Engineer: The target is a DUF6036 domain-containing protein from the Bacteroidota/Chlorobiota group, possibly just one domain of it.

Target sequence: MLSNEFKEFARLLNDQKVEYLLVGGYAVVLYGYVRYTGDIDFWINPTKKNAAKVVEVLNDFGFGSLDLGVEDFTKEDQIIQLGYPPNRIDIITSVTGLTFSDSYSNRNSFTIEGVAIQTISLEDLKKNKKASGRYKDLDDLENL

Starting design, a 71-residue minibinder: MKIELEIKPIDPPNPPDPDDPDFPGKVVILEVTSDSGKTDKTYIPVNNRKEFAEALRYIADNLDEMIERVQ

Predicted complex (target, then binder):
């Protein structure tokens, strides 16, 4: 299940109407391959407008002093890790093998302890795991 | 490949930790950039000496994984 910190972050994303998709290990868990995951991965739409909303979420969550601005969330191929396990939040701007607009249009919404979580489709999650091709990605793919 | 570590004061400062009142809050920033330009920037705010030591240990223990993420 999600930690209180992860639920609060997701609630803030929703309140600010950020366009995002849950990806990575927690998405794998939501689709039925239960395993430990010490972080949560949010893929965000890297437009200026959406990035400004992400910055507001960071400010509201208590990360306003980290010197992160709109420009940090509009470049492709960026991973922004906030903290470290067990409360690590990763914000990413690119997902191997996918485009945000296509994946977002196919998204699934899960409600977890009263919080709606916009989540990558199972089809796109499998596509990403195949394209990434690392050992643990192929293990995830085999169990989905 | 580029690996840079930066330690910056938290601004505006957090209230002092009563168990470590003389420690000025900091953010530990590790940036790893691959030759292709893919980047991982890790931000760890620390408010006491124990957290600072833990952040440094985490970075040291996990550097190989951070490098792998940008390959």
């Amino acid at each position: 299940m999600l930690s209180n910190e992860f639920k609060e972050f997701a609630r803030l994303l929703n309140d600010q109407k950020v366009e995002y998709l849950l990806v990575g290990g927690y998405a794998v868990v939501l689709y039925g391959y239960v395993r430990y995951t010490g972080d949560i991965d949010f893929w965000i739409n890297p437009t200026k407008k959406n990035a400004a909303k992400v910055v507001e979420v960071l400010n509201d969550f208590g990360f306003g002093s980290l010197d992160l601005g709109v420009e940090d969330f509009t470049k492709e191929d960026q991973i922004i890790q906030l903290g470290y396990p067990p409360n690590r939040i990763d914000i990413i701007t690119s997902v191997t093998g996918l485009t945000f607009s296509d994946s977002y249009s196919n998204r699934n919404s899960f409600t977890i302890e009263g919080v709606a979580i916009q989540t990558i489709s199972l089809e796109d999650l499998k596509k990403n795991k195949k394209a990434s091709g690392r050992y643990k990605d192929l293990d995830d793919l085999e169990n989905l | 490949m580029k690996i840079e570590l930066e330690i910056k004061p938290i601004d505006p400062p957090n209230p002092p930790d009563p168990d470590d009142p003389d420690f000025p809050g900091k953010v530990v920033i590790l940036e790893v950039t691959s030759d292709s330009g893919k980047t991982d920037k890790t931000y760890i705010p620390v408010n006491n000496r124990k957290e600072f030591a833990e952040a440094l240990r985490y970075i040291a223990d996990n550097l190989d994984e951070m490098i792998e993420r940008v390959q």

Where does it sit?

Analyst: Its third strand pairs, backbone to backbone, with the target's stretch from Asp77 to Gly83. Its helix lies alongside, reaching the target's Tyr84, Arg88, Asp90 and Arg134. All structures here are computed, so every binding effect is a prediction rather than a measurement.

Engineer: The starting design is our baseline. In the binder's helix, Glu54 hydrogen-bonds to the target's Tyr84. Is E54A a help, a hindrance or neither?

Analyst: Neither, by the prediction. Alanine cannot make that bond and only grazes Tyr84, so the bond probably contributes little. Glu54 stays.

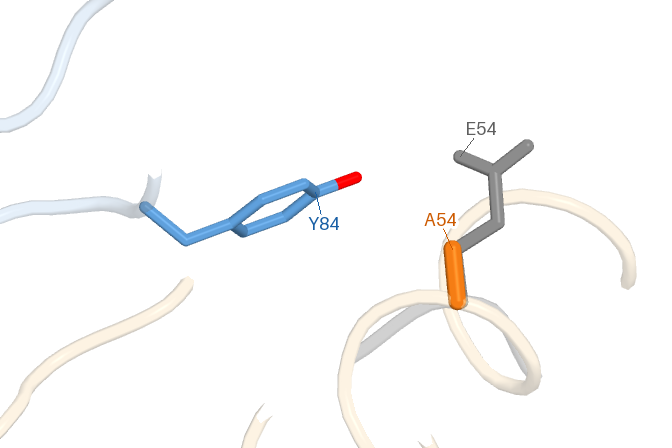
E54A beside the target's Tyr84, with the old side chain gray, the new one orange and target residues blue. Here and below, any dashes link polar atoms that lie close in one sampled model; the description keeps to bonds found in a majority of the models.

Engineer: Tyr43, on the binder's pairing strand, rests against the target's Leu66, Leu68, Ile80 and Leu82, with backbone bonds to Gln81 and Gly83. Is Y43F an upgrade?

Analyst: No, it's predicted to be a sideways move. Phenylalanine keeps all those contacts, suggesting that this greasy patch needs the ring more than the hydroxyl. The baseline keeps tyrosine.

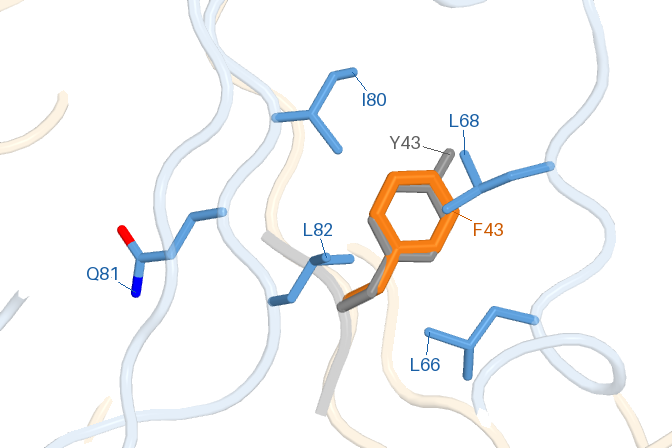
Y43F among the target's Leu66, Leu68, Ile80, Gln81 and Leu82.

Engineer: Near the start of that strand, the binder's Lys38 lies against the target's Asp77. Is K38N worth it?

Analyst: Probably not; binding is predicted to fall sharply. Asparagine still touches Asp77. Elsewhere, the binder's Lys41 gains contacts with the target's Asp72 and Ile80, while its Arg69 loses a hydrogen bond to Gln81. Removing a positive charge beside an acid may be the cost, though the contacts hardly explain its size.

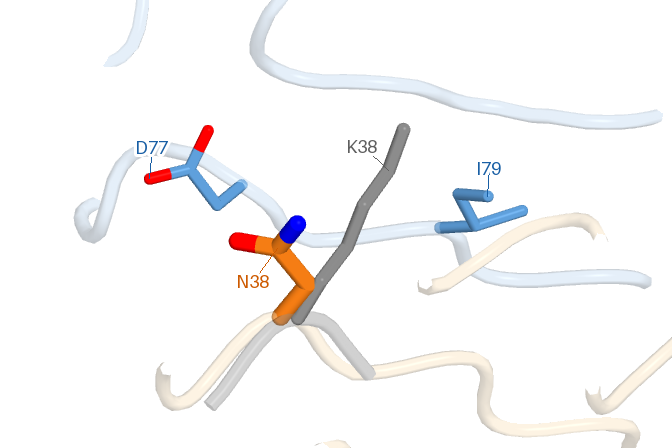
K38N with the target's Asp77 and Ile79.

Engineer: At the end of the binder's helix, Glu68 touches the target's Arg134. Its neighbor Arg69 lies against the target's Ile79, hydrogen-bonds to Gln81 and forms a salt bridge with Asp90, close to the like-charged Arg88. What would you expect from E68Q with R69P?

Analyst: Much weaker predicted binding. Neither new residue holds a steady contact with the target. Proline removes arginine's reach and charge and tends to disrupt helices, making it the likelier culprit, but this mutant cannot separate the swaps.

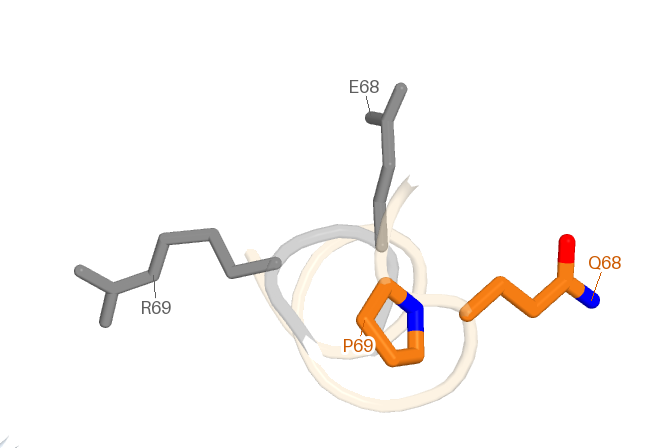
E68Q and R69P, with the old binder laid onto the new pose and no target residue near enough to draw.

Engineer: At opposite ends of the binder's pairing strand, Gly37 brushes the target's Asp77 and Gln78, and Pro45 brushes Phe63. What is the impact of G37L with P45K?

Analyst: Predicted binding strength drops a long way. Leu37 adds no real contact, while Lys45 bonds to the backbone of the target's Gly62 and leans on Phe63. Meanwhile the binder's Arg69 loses Ile79 and Asp90. Replacing glycine and proline, both with unusual backbone preferences, may shift how the binder sits; either swap could be responsible.

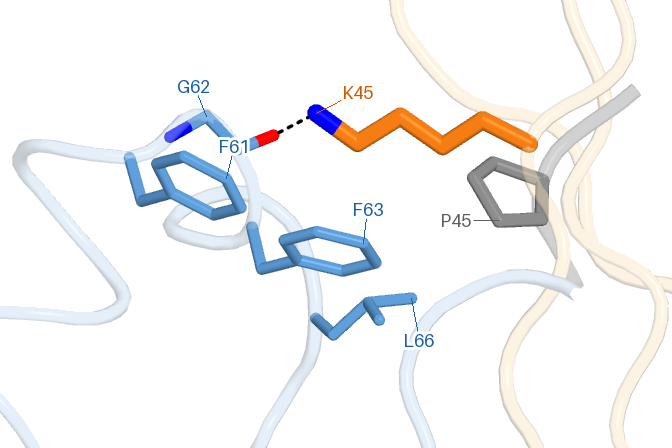
P45K with the target's Phe61, Gly62, Phe63 and Leu66.

Engineer: Asp11, in a binder loop, only skims the target's Ser65. True or false: D11K makes a weaker binder.

Analyst: False; predicted binding barely shifts. Lysine just skims the target's Gly64 and Ser65, so neither charge seems to find a partner. Asp11 stays.

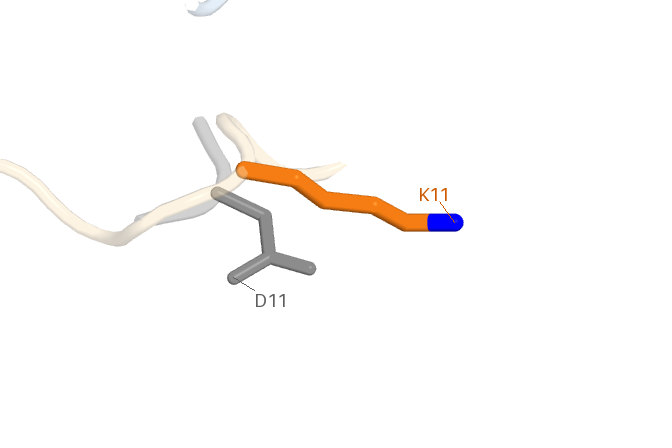
D11K, with no target residue near enough to draw.

Engineer: The binder's Lys41 makes backbone bonds to the target's Ile79 and Gln81, and its Ile44 sits against Gly83 and Tyr84. What's your verdict on K41W with I44Y?

Analyst: A predicted hindrance. Trp41 keeps the backbone bonds, adds a hydrogen bond to the target's Gln78 and touches Ile80, while Tyr44 keeps both contacts. Those contacts don't explain the decline. One or both rings may fit awkwardly, and we keep neither.

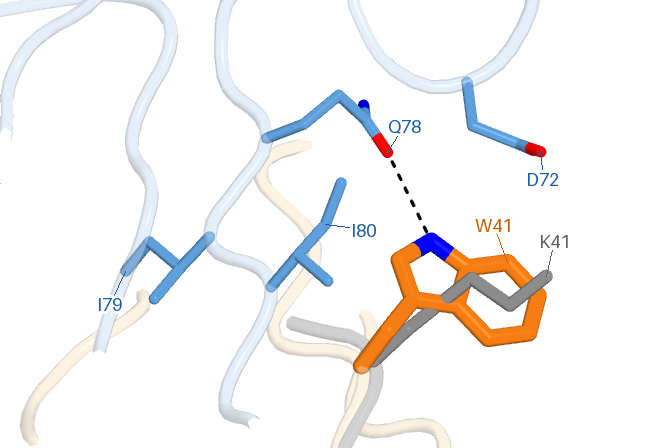
K41W with the target's Asp72, Gln78, Ile79 and Ile80.

Engineer: Asp40, on the binder's pairing strand, lies against the target's Ile79. Is D40V an upgrade over the baseline?

Analyst: Yes, a predicted upgrade. Valine nestles against both Ile79 and Gln81. The binder's Arg69 gives up its bond to Gln81 and gains a salt bridge with the target's Asp41. Valine favors strands and probably suits a hydrophobic neighbor better than a charged group does. D40V joins the baseline.

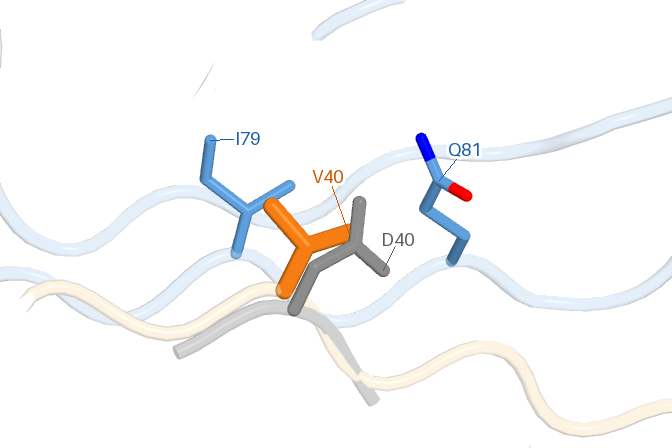
D40V with the target's Ile79 and Gln81.

Engineer: Pro13 is in a binder loop and has no lasting target contact. Is P13K worth it?

Analyst: Not for binding; no change is expected. Lysine doesn't engage the target either, so its charge likely has nothing to work on.

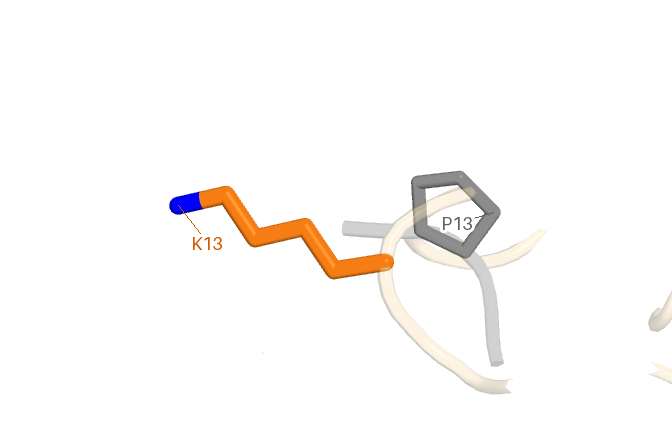
P13K, with the old binder laid onto the new pose and no target residue near enough to draw.

Engineer: Leu5, on the binder's first strand, also makes no steady target contact. What would you expect from L5I together with P13K?

Analyst: Probably nothing for predicted binding. Both new residues stay off the interface, and trading leucine for isoleucine preserves hydrophobic character. Neither swap carries forward.

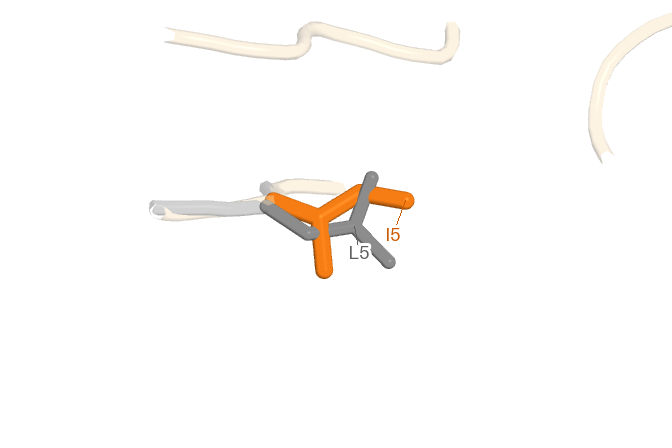
L5I, with no target residue near enough to draw.

Engineer: Back to the binder's Asp11 and its glancing contact with the target's Ser65. What is the impact of D11P?

Analyst: Predicted binding strength is essentially unaffected. Proline also just brushes Ser65, and the binder's Pro45 settles against the target's Leu66. This loop position appears tolerant, accepting an acid, a base or a rigid ring. The baseline is unchanged.

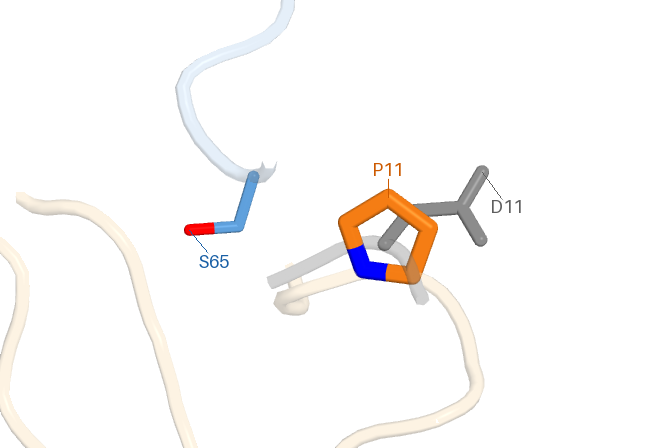
D11P beside the target's Ser65.

Engineer: The binder's Thr39 makes backbone bonds to the target's Asp77 and Ile79, and Val40 touches Ile79 and Gln81. True or false: T39F with V40W weakens binding.

Analyst: True, and the predicted loss is large. Phe39 keeps the backbone bonds and adds contact with the target's Gln78 and Ile80. Trp40 keeps valine's contacts, bonds to Gln81 and reaches Arg88. But the binder's Arg69 loses its salt bridges to the target's Asp41 and Asp90. The added bulk may displace the helix end, though I can't pin that on one ring.

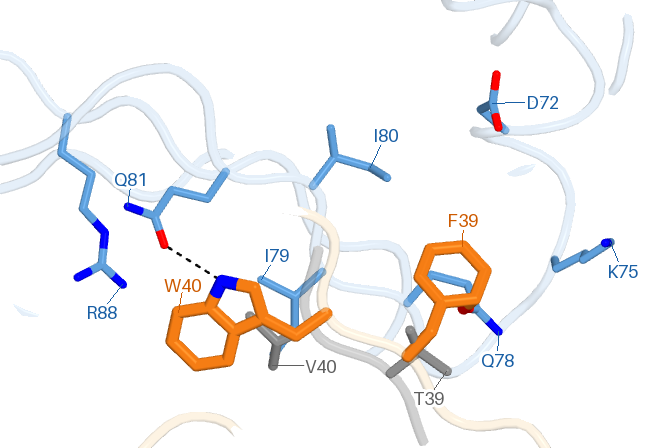
T39F and V40W with target residues including Gln78, Ile79, Ile80, Gln81 and Arg88.

Engineer: Lys8, on the binder's first strand, forms a salt bridge with the target's Asp67, and Lys38 lies against Asp77. Are K8E and K38Q together a help, a hindrance or neither?

Analyst: A hindrance, the prediction says. Glu8 loses the bridge, while Gln38 still touches Asp77 but carries no charge. Both swaps remove a positive charge near a target acid, a plausible cause, although their shares are unknown.

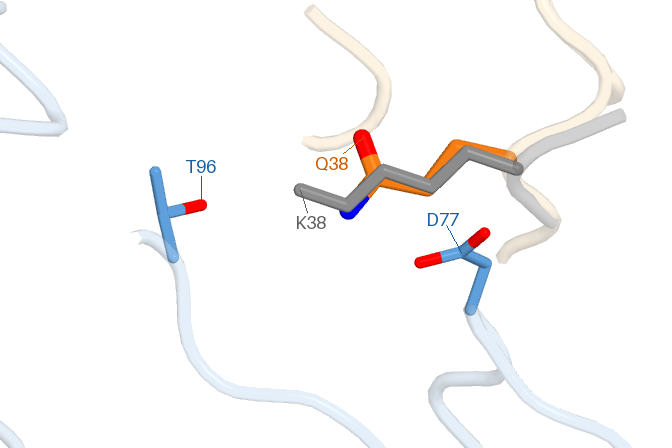
K38Q with the target's Asp77 and Thr96.

Engineer: Take the binder's Lys38 again, against the target's Asp77, and its Glu68, against Arg134. Is K38D with E68P an upgrade?

Analyst: No, it's a steep predicted downgrade. Asp38 puts a negative charge beside Asp77, and Pro68 loses Arg134. The binder's Arg69 also lets go of the target's Asp41, Ile79 and Asp90. Charge repulsion and a proline-distorted helix could both contribute.

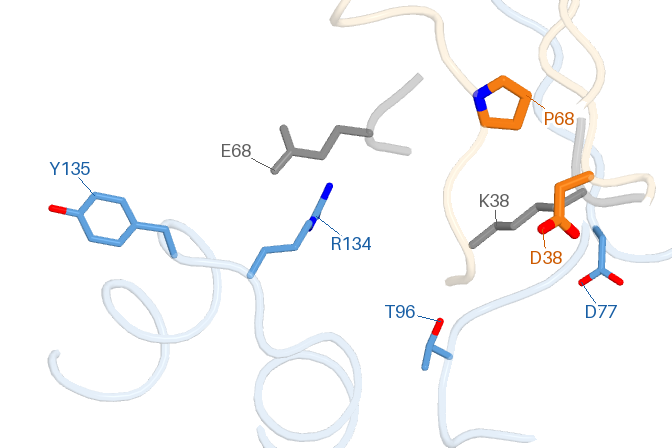
K38D and E68P with the target's Asp77, Thr96, Arg134 and Tyr135.

Engineer: The binder's Ile44 sits against the target's Gly83 and Tyr84. Is I44Y worth it on its own?

Analyst: Probably not; binding is predicted to fall. Tyrosine loses Tyr84 and scarcely reaches Gly83, though the binder's Tyr43 gains contact with Leu82. Both mutants carrying I44Y fare worse, yet the one with K41W retains Tyr44's contacts, so lost packing may not be the whole story. Compact isoleucine seems to fit better.

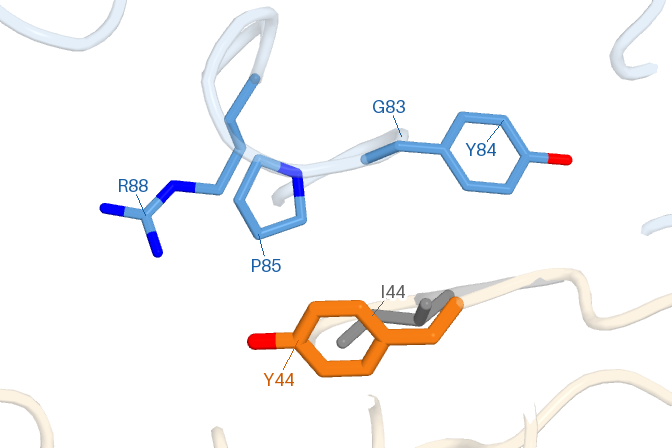
I44Y with the target's Gly83, Tyr84, Pro85 and Arg88.

Engineer: Glu65, in the binder's helix, forms a salt bridge with the target's Lys136 in the starting design but has no steady contact in the current baseline. What would you expect E65Q to do?

Analyst: Probably nothing; predicted binding is about level. Glutamine finds no lasting partner either, so the charge seems dispensable in this baseline. Glu65 stays.

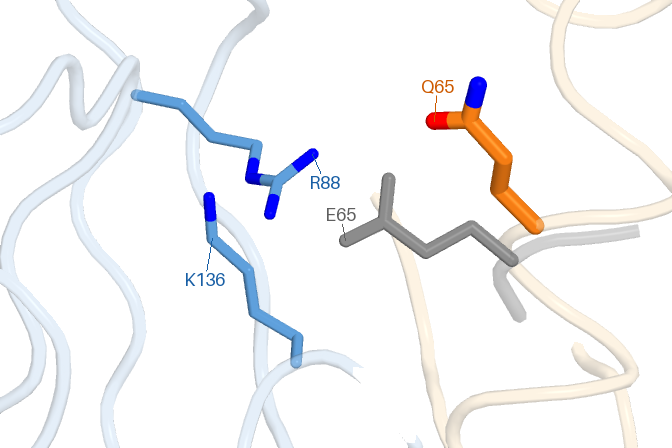
E65Q with the target's Arg88 and Lys136.

Engineer: The binder's Lys41 holds the target's Ile79 and Gln81 through its backbone, and Pro45 now brushes Leu66. What is the impact of K41R with P45E?

Analyst: Predicted binding strength increases. Arg41 keeps the backbone bonds, forms a salt bridge with the target's Asp72 and rests on Ile80. Glu45 hydrogen-bonds to the target's Ser65. The binder's Ile10 also meets Ser65, and its Asn62 bonds to Gln81 and Arg88. Arginine's long stem and charged tip plausibly suit a hydrophobic residue beside an acid, while glutamate offers serine a hydrogen-bond acceptor. Neither swap is tested alone, so they share the credit, and both enter the baseline.

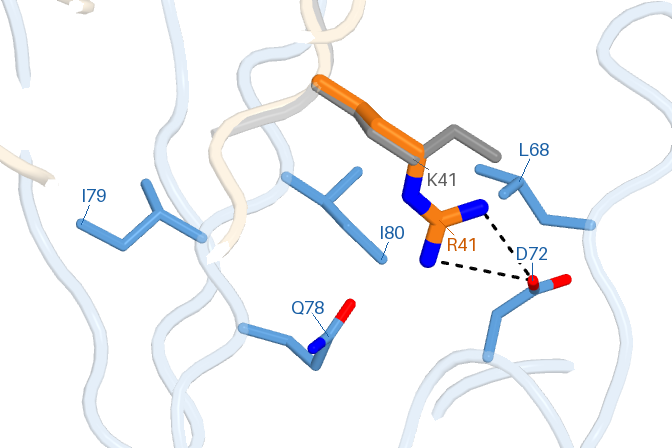
K41R with the target's Leu68, Asp72, Gln78, Ile79 and Ile80.

Engineer: Ser36, in a binder loop, and Ile59, in its helix, have no steady target contacts. True or false: S36D with I59L makes a weaker binder.

Analyst: False; predicted binding hardly moves. Neither replacement engages the target. The binder's Asn62 and Glu65 lose hydrogen bonds to the target's Arg88 and Gln81, respectively, so those bonds may matter little. We keep neither swap.

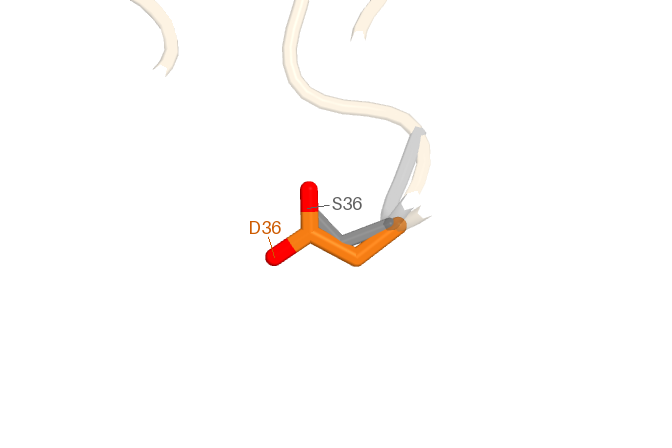
S36D, with no target residue near enough to draw.

Engineer: The binder's Val40 lies against the target's Ile79 and Gln81. What's your verdict on V40F: help, hindrance or neither?

Analyst: Neither, as modelled. Phenylalanine touches the same pair. Nearby contacts reshuffle: the binder's Thr42 and Tyr43 gain bonds to the target's Arg88, while Tyr43 loses its backbone bond to Gly83. A larger hydrophobic group seems tolerated but adds nothing, so valine stays.

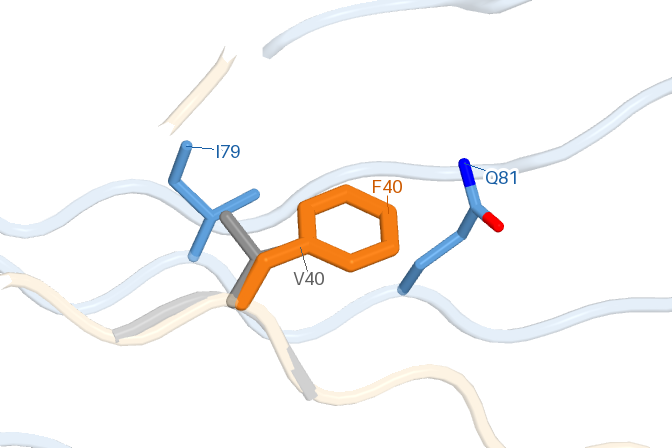
V40F with the target's Ile79 and Gln81.

Engineer: Which design comes out best overall?

Analyst: The one carrying D40V, K41R and P45E. It is predicted to bind far better than the starting design, and its modelled interface is a confident one.

Final sequence: MKIELEIKPIDPPNPPDPDDPDFPGKVVILEVTSDSGKTVRTYIEVNNRKEFAEALRYIADNLDEMIERVQ

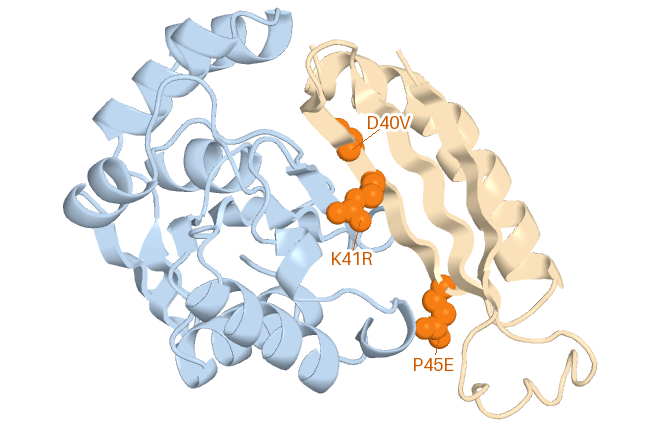
The whole final complex, with the target pale blue, the binder pale orange and the side chains that differ from the start as orange spheres.

Engineer: So what does this target want from a binder?

Analyst: The predictions favor a strand whose positions 39, 41 and 43 make backbone bonds along the target's Asp77 to Gly83. On that binder strand, they favor lysine at 38 beside Asp77, a hydrophobic residue at 40 against Ile79, with valine sufficient, and tyrosine or phenylalanine at 43 over Leu66, Leu68 and Ile80. Isoleucine suits 44. Arg41 and Glu45 are favored as a pair, reaching the target's Asp72 and Ser65.

Beyond the strand, they favor keeping the binder's Arg69 near the target's Asp41 and Asp90, and probably Lys8 near Asp67, though neither is changed alone. Binder positions 5, 11, 13, 36, 54, 59 and 65 tolerate the swaps tried.

They argue against removing the positive charge at 38 or placing tyrosine at 44. On the evidence of paired swaps, they also disfavor proline at 68 or 69, large rings at both 39 and 40, and G37L with P45K. Extra contacts at a swapped residue can come with weaker predicted binding, particularly when the binder's Arg69 loses its hold.